The site to be bound on this DUF3368 domain-containing protein, from the Terrabacteria group, mixes two kinds of chemistry. Its helices present hydrophobic side chains, with charged groups and backbone carbonyls close by. A binder must cover the greasy surface without stranding polar groups away from water or a hydrogen-bond partner.

Target sequence: MNSVVITDSTCLIGLERIGHLDLLPALFQEIIIPQVVQAEFGIYLPWLQVEKPSDLGMVGAIKILVDEGEAEAIALAYERGFQIILDDRQARSVAKNLGISMIGTVGVLVKAKQAGLISCLKLLLDELQVNGFYLTEALKVEALKLVGEG

Starting minibinder, 92 residues: DERREEFFRKLRAIQRLANEMIAAARREARERGLERYFDEEAWFRFFRRPFRLLYDLLLGEADEEETRALVAREAAQAERDFFAYLEERRRQ

Predicted starting complex, target first:
């Protein structure tokens, strides 16, 4: 099965700030973002595929609850049947109720550790926090336990 | 599949309510001489919190009595903040 993922600005910005943006093409064969996310991120990468959701009514309904980038990403994931990277609690709730398979940015780093792409998950989680990425201590502890660092 | 259809109905109801509230806000803005400064994207920003609370209430994930009162309070505050924002845009 081809591993395709849709992501929003939060994951892109977080990984860029810790210098590990290249983990995405190392873990996934295709990385898709909505056009509004590309505009927010502002960095053009050859492995980022830009797409637009076709169901604008769904986008409109979702954006009442979450920002536009998240709304477009969720609508696109739903119509294409792809998994999504989301971190905001409300955005994850909407995606869950739509039956969309999802992981968070921390989950991406866990996958990277399990794949041998990084040597110390704790260091990267600490760097995310220092760079303004919100994550709970409970999530951090759980992630470290999954990879045998805690 | 039945749970997904129920979720869509709730999502559409939220959208309908928001559309009705935006329309009412435009009417009030017109009455106050603020229509030319109306900012629909700002409206979504101010109202996202009360709508997030309403969403939790409709999914049965929140204490009904406490959350219902909070939704009403946050919506009233969002309306006040939104019109204060429109007044600020007029001054600029």
């Amino acid at each position: 099965m081809n591993s395709v993922v849709i992501t929003d600005s939060t994951c892109l910005i977080g990984l860029e700030r810790i210098g590990h943006l290249d983990l995405l093409p190392a873990l996934f064969q295709e990385i898709i973002i909505p056009q509004v996310v590309q505009a927010e991120f502002g960095i053009y990468l050859p492995w980022l595929q830009v797409e637009k959701p076709s169901d604008l009514g769904m986008v409109g309904a979702i954006k009442i609850l979450v920002d536009e980038g998240e709304a477009e990403a969720i609508a696109l994931a739903y119509e294409r049947g792809f998994q999504i990277i989301l971190d905001d609690r409300q955005a994850r709730s909407v995606a869950k109720n739509l039956g969309i398979s999802m992981i968070g940015t921390v989950g991406v780093l866990v996958k990277a550790k399990q794949a041998g792409l990084i040597s110390c998950l704790k260091l990267l989680l600490d760097e995310l926090q220092v760079n303004g990425f919100y994550l709970t201590e409970a999530l951090k502890v759980e992630a470290l336990k999954l990879v045998g660092e805690g | 599949d039945e749970r997904r259809e129920e979720f869509f109905r709730k999502l559409r109801a939220i959208q309908r309510l928001a559309n009705e509230m935006i329309a009412a806000a435009r009417r009030e803005a017109r009455e106050r001489g603020l229509e030319r400064y109306f900012d629909e994207e700002a409206w979504f920003r101010f109202f996202r919190r009360p709508f997030r609370l309403l969403y939790d209430l409709l999914l049965g994930e929140a204490d009904e009595e406490e959350t219902r009162a909070l939704v009403a309070r946050e919506a009233a505050q969002a309306e006040r903040d939104f019109f204060a924002y429109l007044e600020e845009r007029r001054r600029q």

All structures and outcomes here are a structural model's predictions, plausible but untested by experiment.

At the start, the binder's first helix lays F7, F8, I14, Q15 and A18 against the target. Its second contributes E41, F44, R48, F51, R52 and Y55. Each design is made from the best so far, called the current lead, and compared with it.

## Design 1

Q: With R4W, F7Q and I14M, all in the first helix, is the binder predicted to become less sticky toward the target?

A: Yes, far less sticky. Binder F7 rests on target V94, N97 and L98, whereas Q7 only grazes N97. M14 gives up I14's packing against target I64, W4 settles on target N97, and the pose shifts. Lost hydrophobic contact is a likely cause, although no single edit can be blamed. The starting design remains the current lead.

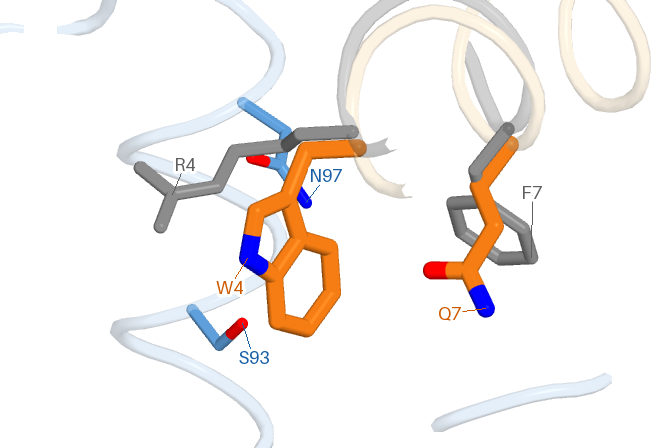
R4W and F7Q near target S93 and N97, with the old binder laid onto the new pose, old side chains gray, new ones orange and target residues blue. Dashes in these pictures mark polar contacts in a single prediction; a bond that most other predictions lack is treated as absent in the text.

## Design 2

Q: Up, down or flat: how does F44A, in the second helix, affect predicted binding?

A: Up. Binder F44 lies against target K63 and I64, while A44 makes no lasting contact. Elsewhere, binder I14 reaches target L65, and binder R48 trades a hydrogen bond to target V66's backbone for a salt bridge with target D67. Removing the ring may let its neighbours settle better. F44A is carried forward.

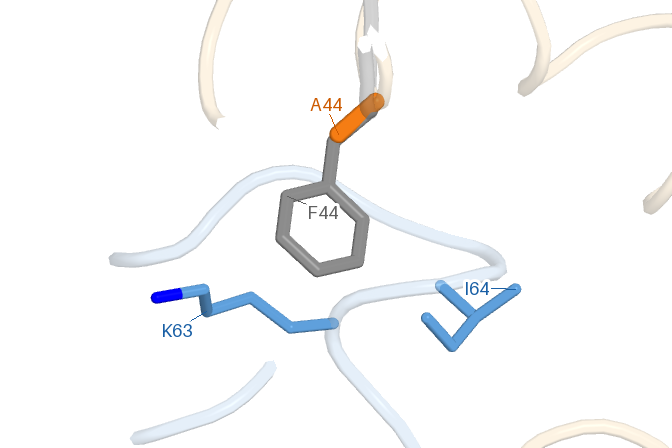
F44A beside target K63 and I64.

## Design 3

Q: True or false: F51V, in the second helix, weakens predicted binding.

A: True, by a wide margin. Binder F51 presses on target I64, and valine is probably too short to replace the ring. The variant cannot be placed reliably on the target, so its contacts are unknown. The edit is dropped.

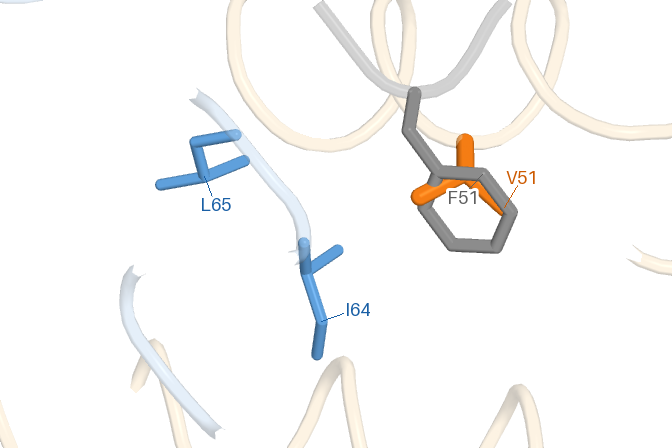
F51V with target I64 and L65.

## Design 4

Q: Does R90K, in the third helix, make the modelled binder less sticky?

A: No, about equally sticky. Neither side chain keeps contact with the target, and the positive charge is preserved. The current lead retains R90.

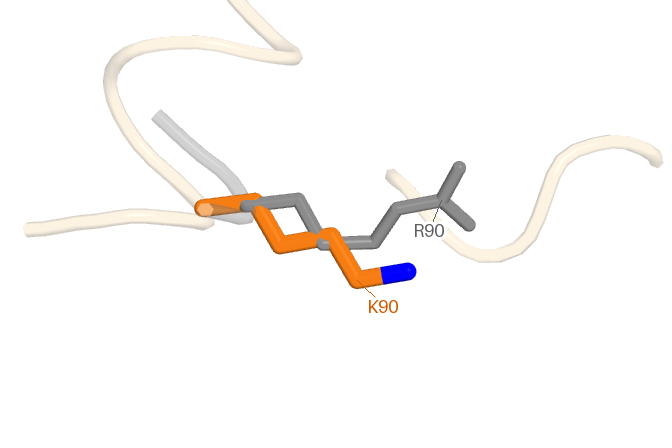
R90K, with no target residue near enough to draw.

## Design 5

Q: Does R48H, in the second helix, send computed binding up or down, or leave it flat?

A: Sharply down. Binder R48 hydrogen-bonds to target K63's backbone, lies along target L65 and V66, and pairs with target D67. Histidine, shorter and mostly neutral, is unlikely to do all these jobs, though the variant yields no trustworthy pose to inspect. R48 stays.

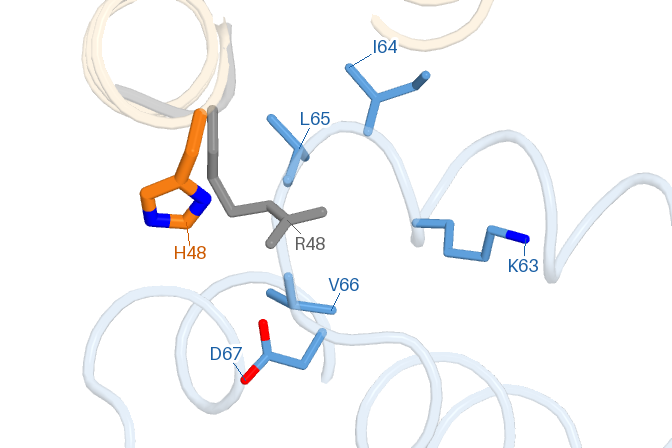
R48H laid onto the earlier design's pose, beside target K63 through D67.

## Design 6

Q: True or false: Q15Y in the first helix, with E41N and L54I in the second, is expected to make a weaker binder.

A: False, predicted binding strengthens. Binder Q15 meets target A61, while Y15 covers both G60 and A61, small residues that leave room for a flat ring. N41 hydrogen-bonds to target K63, where the current lead's E41 has no stable partner. Binder position 54 stays out of contact.

Binder L11 also gains target A61, and R48 regains the target V66 backbone bond while losing its salt bridge. Credit cannot be divided among the three edits, and all are carried forward.

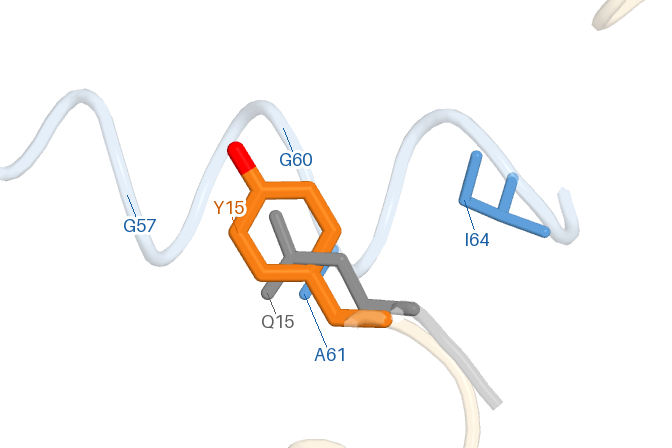
Q15Y with target G57, G60, A61 and I64.

## Design 7

Q: With F51H, in the second helix, is the binder expected to be less sticky?

A: Yes, much less. H51 still meets target I64, but binder I14 loses target L65 and binder R48 loses its bond to target K63's backbone. New contacts from binder R52 and Y55 apparently fail to compensate. A polar ring probably suits this greasy spot poorly, and F51 stays.

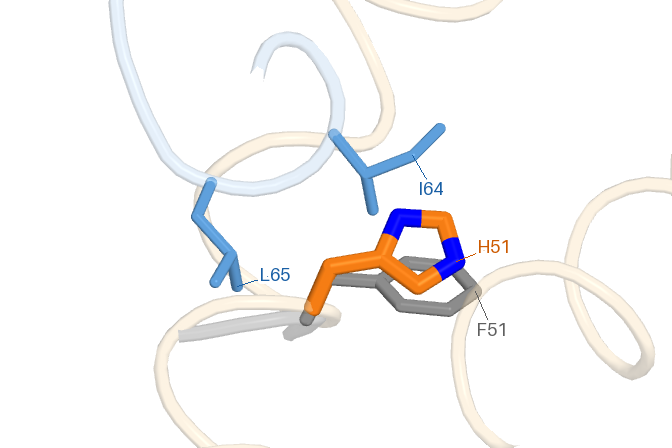
F51H beside target I64 and L65.

## Design 8

Q: Up, down or flat: what do L11I in the first helix and F51Y and L59A in the second do to modelled binding?

A: Far down. Binder position 11 keeps target A61 and adds L65, Y51 keeps target I64, and A59 loses a faint touch on target S93 and N97. Binder F7, F8 and I14 lose target N97, Y78 and L65, respectively. Tyrosine's hydroxyl may be costly to bury, but its effect is not isolated. None of the edits is kept.

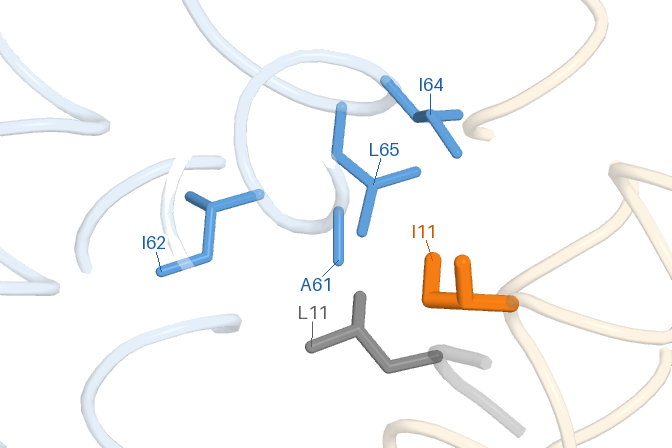
L11I with target A61, I62, I64 and L65.

## Design 9

Q: True or false: E31R, in the first helix, weakens computed binding.

A: False; predicted binding barely shifts. Neither residue engages the target, which probably explains why even a charge reversal is tolerated. The current lead is unchanged.

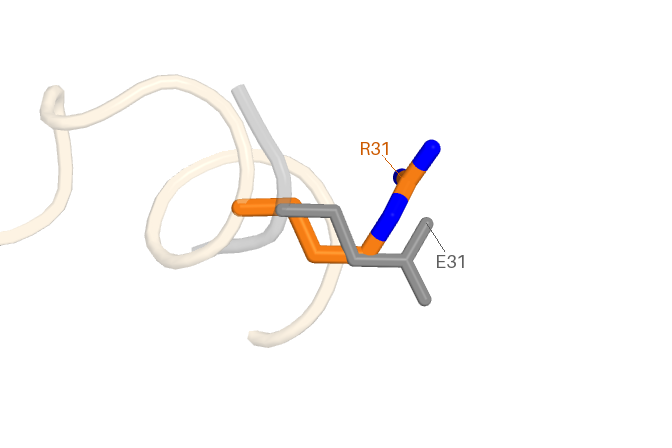
E31R, with no target residue close enough to show.

## Design 10

Q: Does I14Q, in the first helix, leave the binder less sticky in the model?

A: Yes, less sticky. Binder I14 nestles against target I64 and L65, while Q14 merely brushes L65. Other contacts reshuffle, with binder R48 gaining a salt bridge to target D67 and binder R52 losing one to target D88. An amide seems a poor partner for these hydrocarbon side chains. I14 stays.

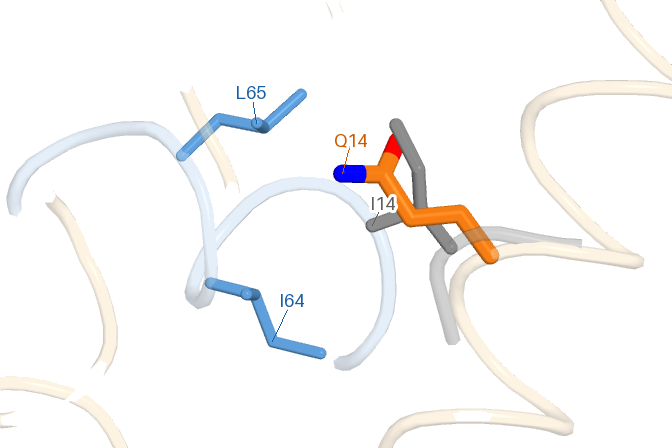
I14Q beside target I64 and L65.

## Design 11

Q: Is predicted binding up, down or flat with Y15R, in the first helix?

A: Steeply down. Binder Y15 covers target G60 and A61, while R15 keeps only A61. A flexible, charged chain probably covers this shallow, uncharged surface less well than a ring. The edit is dropped.

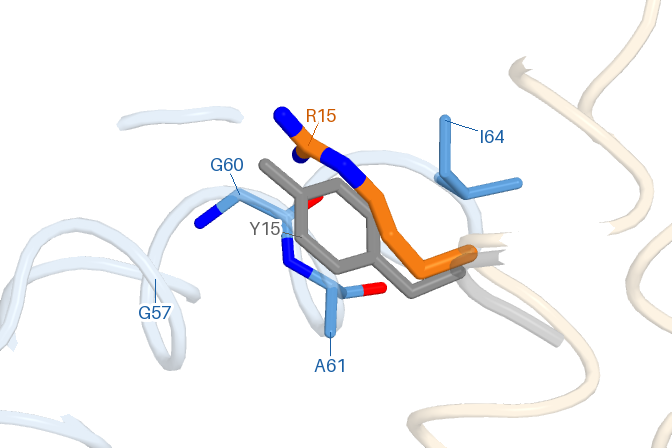
Y15R with target G57, G60, A61 and I64.

## Design 12

Q: True or false: F8L, in the first helix, makes a weaker binder in the model.

A: False, it is predicted to be stronger. Binder F8 contacts target M58, Y78 and L98, and L8 keeps M58 and L98. Leucine may fit between them more comfortably, but the contacts alone do not explain the gain. F8L joins the current lead.

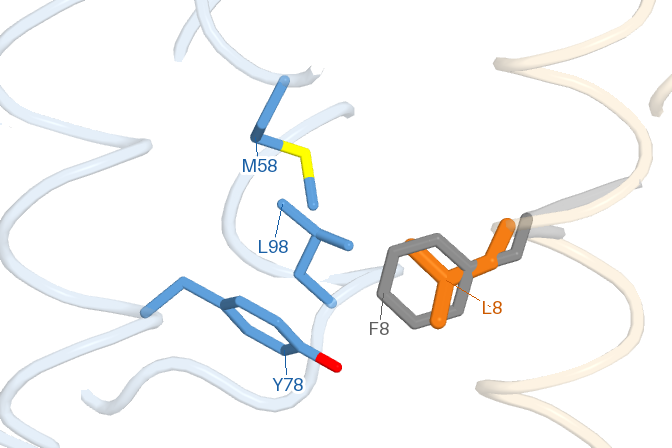
F8L with target M58, Y78 and L98.

## Design 13

Q: With F51V made in this newer lead, does predicted stickiness fall?

A: Yes, greatly. V51 does reach target I64, but binder I14 loses both target I64 and L65, even as binder L11 and Y15 add contacts. The phenylalanine ring may support neighbouring side chains as well as touching the target. F51 is retained.

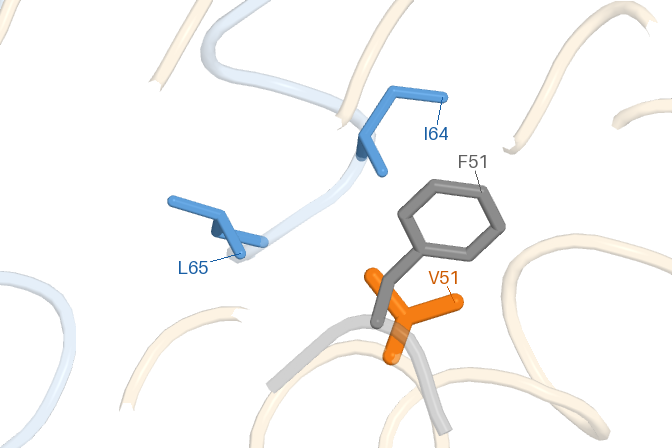
F51V beside target I64 and L65.

## Design 14

Q: Up, down or flat: how do I14A in the first helix and F47H and R49P in the second affect expected binding?

A: Down. Binder I14 holds target I64 and L65, whereas A14 only skims I64. Binder positions 47 and 49 have no lasting target contact before or after. Lost packing or strain from proline could be responsible, and a new hydrogen bond from binder Y55 to target N97 does not rescue the design. All three edits are discarded.

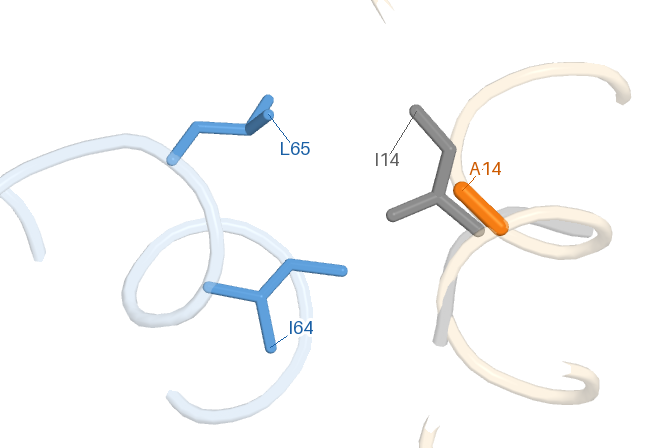
I14A with target I64 and L65.

## Design 15

Q: True or false: R49P alone weakens predicted binding.

A: True, severely. Neither residue holds the target, so contacts offer no explanation. Proline lacks a backbone NH and may distort the helix carrying binder R48, F51 and R52. Why it costs more alone than in design 14 is unclear. R49 stays.

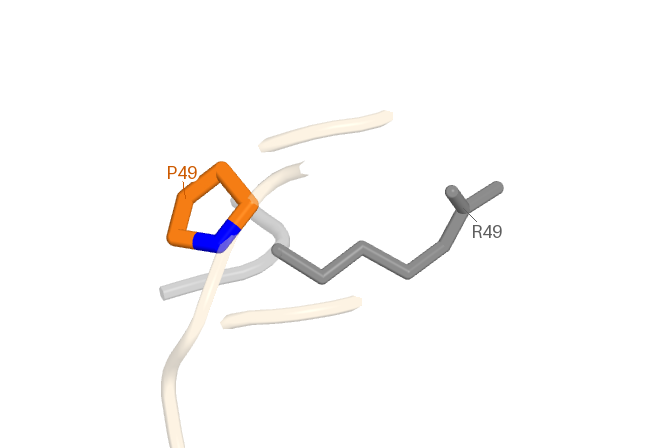
R49P, with the old binder laid onto the new pose and no target residue near enough to draw.

## What this target wants

The best design carries F8L, Q15Y, E41N, F44A and L54I, and is predicted to bind far better than the start.

Final sequence: DERREEFLRKLRAIYRLANEMIAAARREARERGLERYFDENAWARFFRRPFRLIYDLLLGEADEEETRALVAREAAQAERDFFAYLEERRRQ

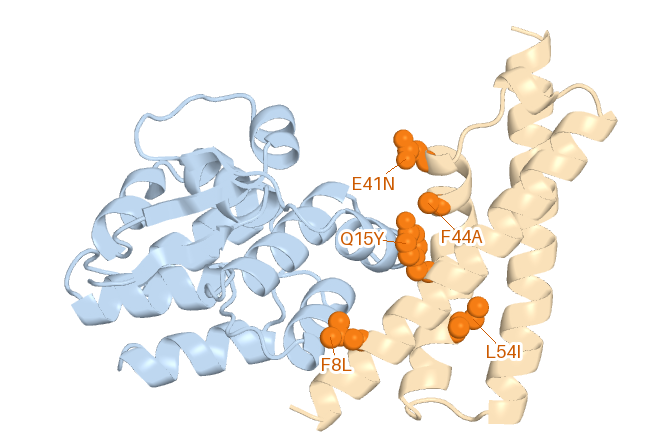
The final complex, with the target pale blue, the binder pale orange and side chains that differ from the start as orange spheres.

The predictions favor hydrophobic cover for target I64 and L65, especially phenylalanine at binder position 51 and isoleucine at 14. They favor leucine at 8 against target M58 and L98, and tyrosine at 15 over target G57, G60 and A61. Arginine at 48 supplies both packing and a hydrogen bond to the target's backbone.

Binder F7 and Y55 cover the region around target V94, and binder A18 meets target I64. Binder R4 and R52 hydrogen-bond to the backbones of target L98 and L65, respectively. None of these five is tested alone.

The predictions prefer alanine to phenylalanine at binder position 44. They disfavor smaller or more polar residues at 14 and 51, arginine at 15, histidine at 48 and proline at 49, within the second helix. The edits at 31 and 90, away from the interface, make little difference.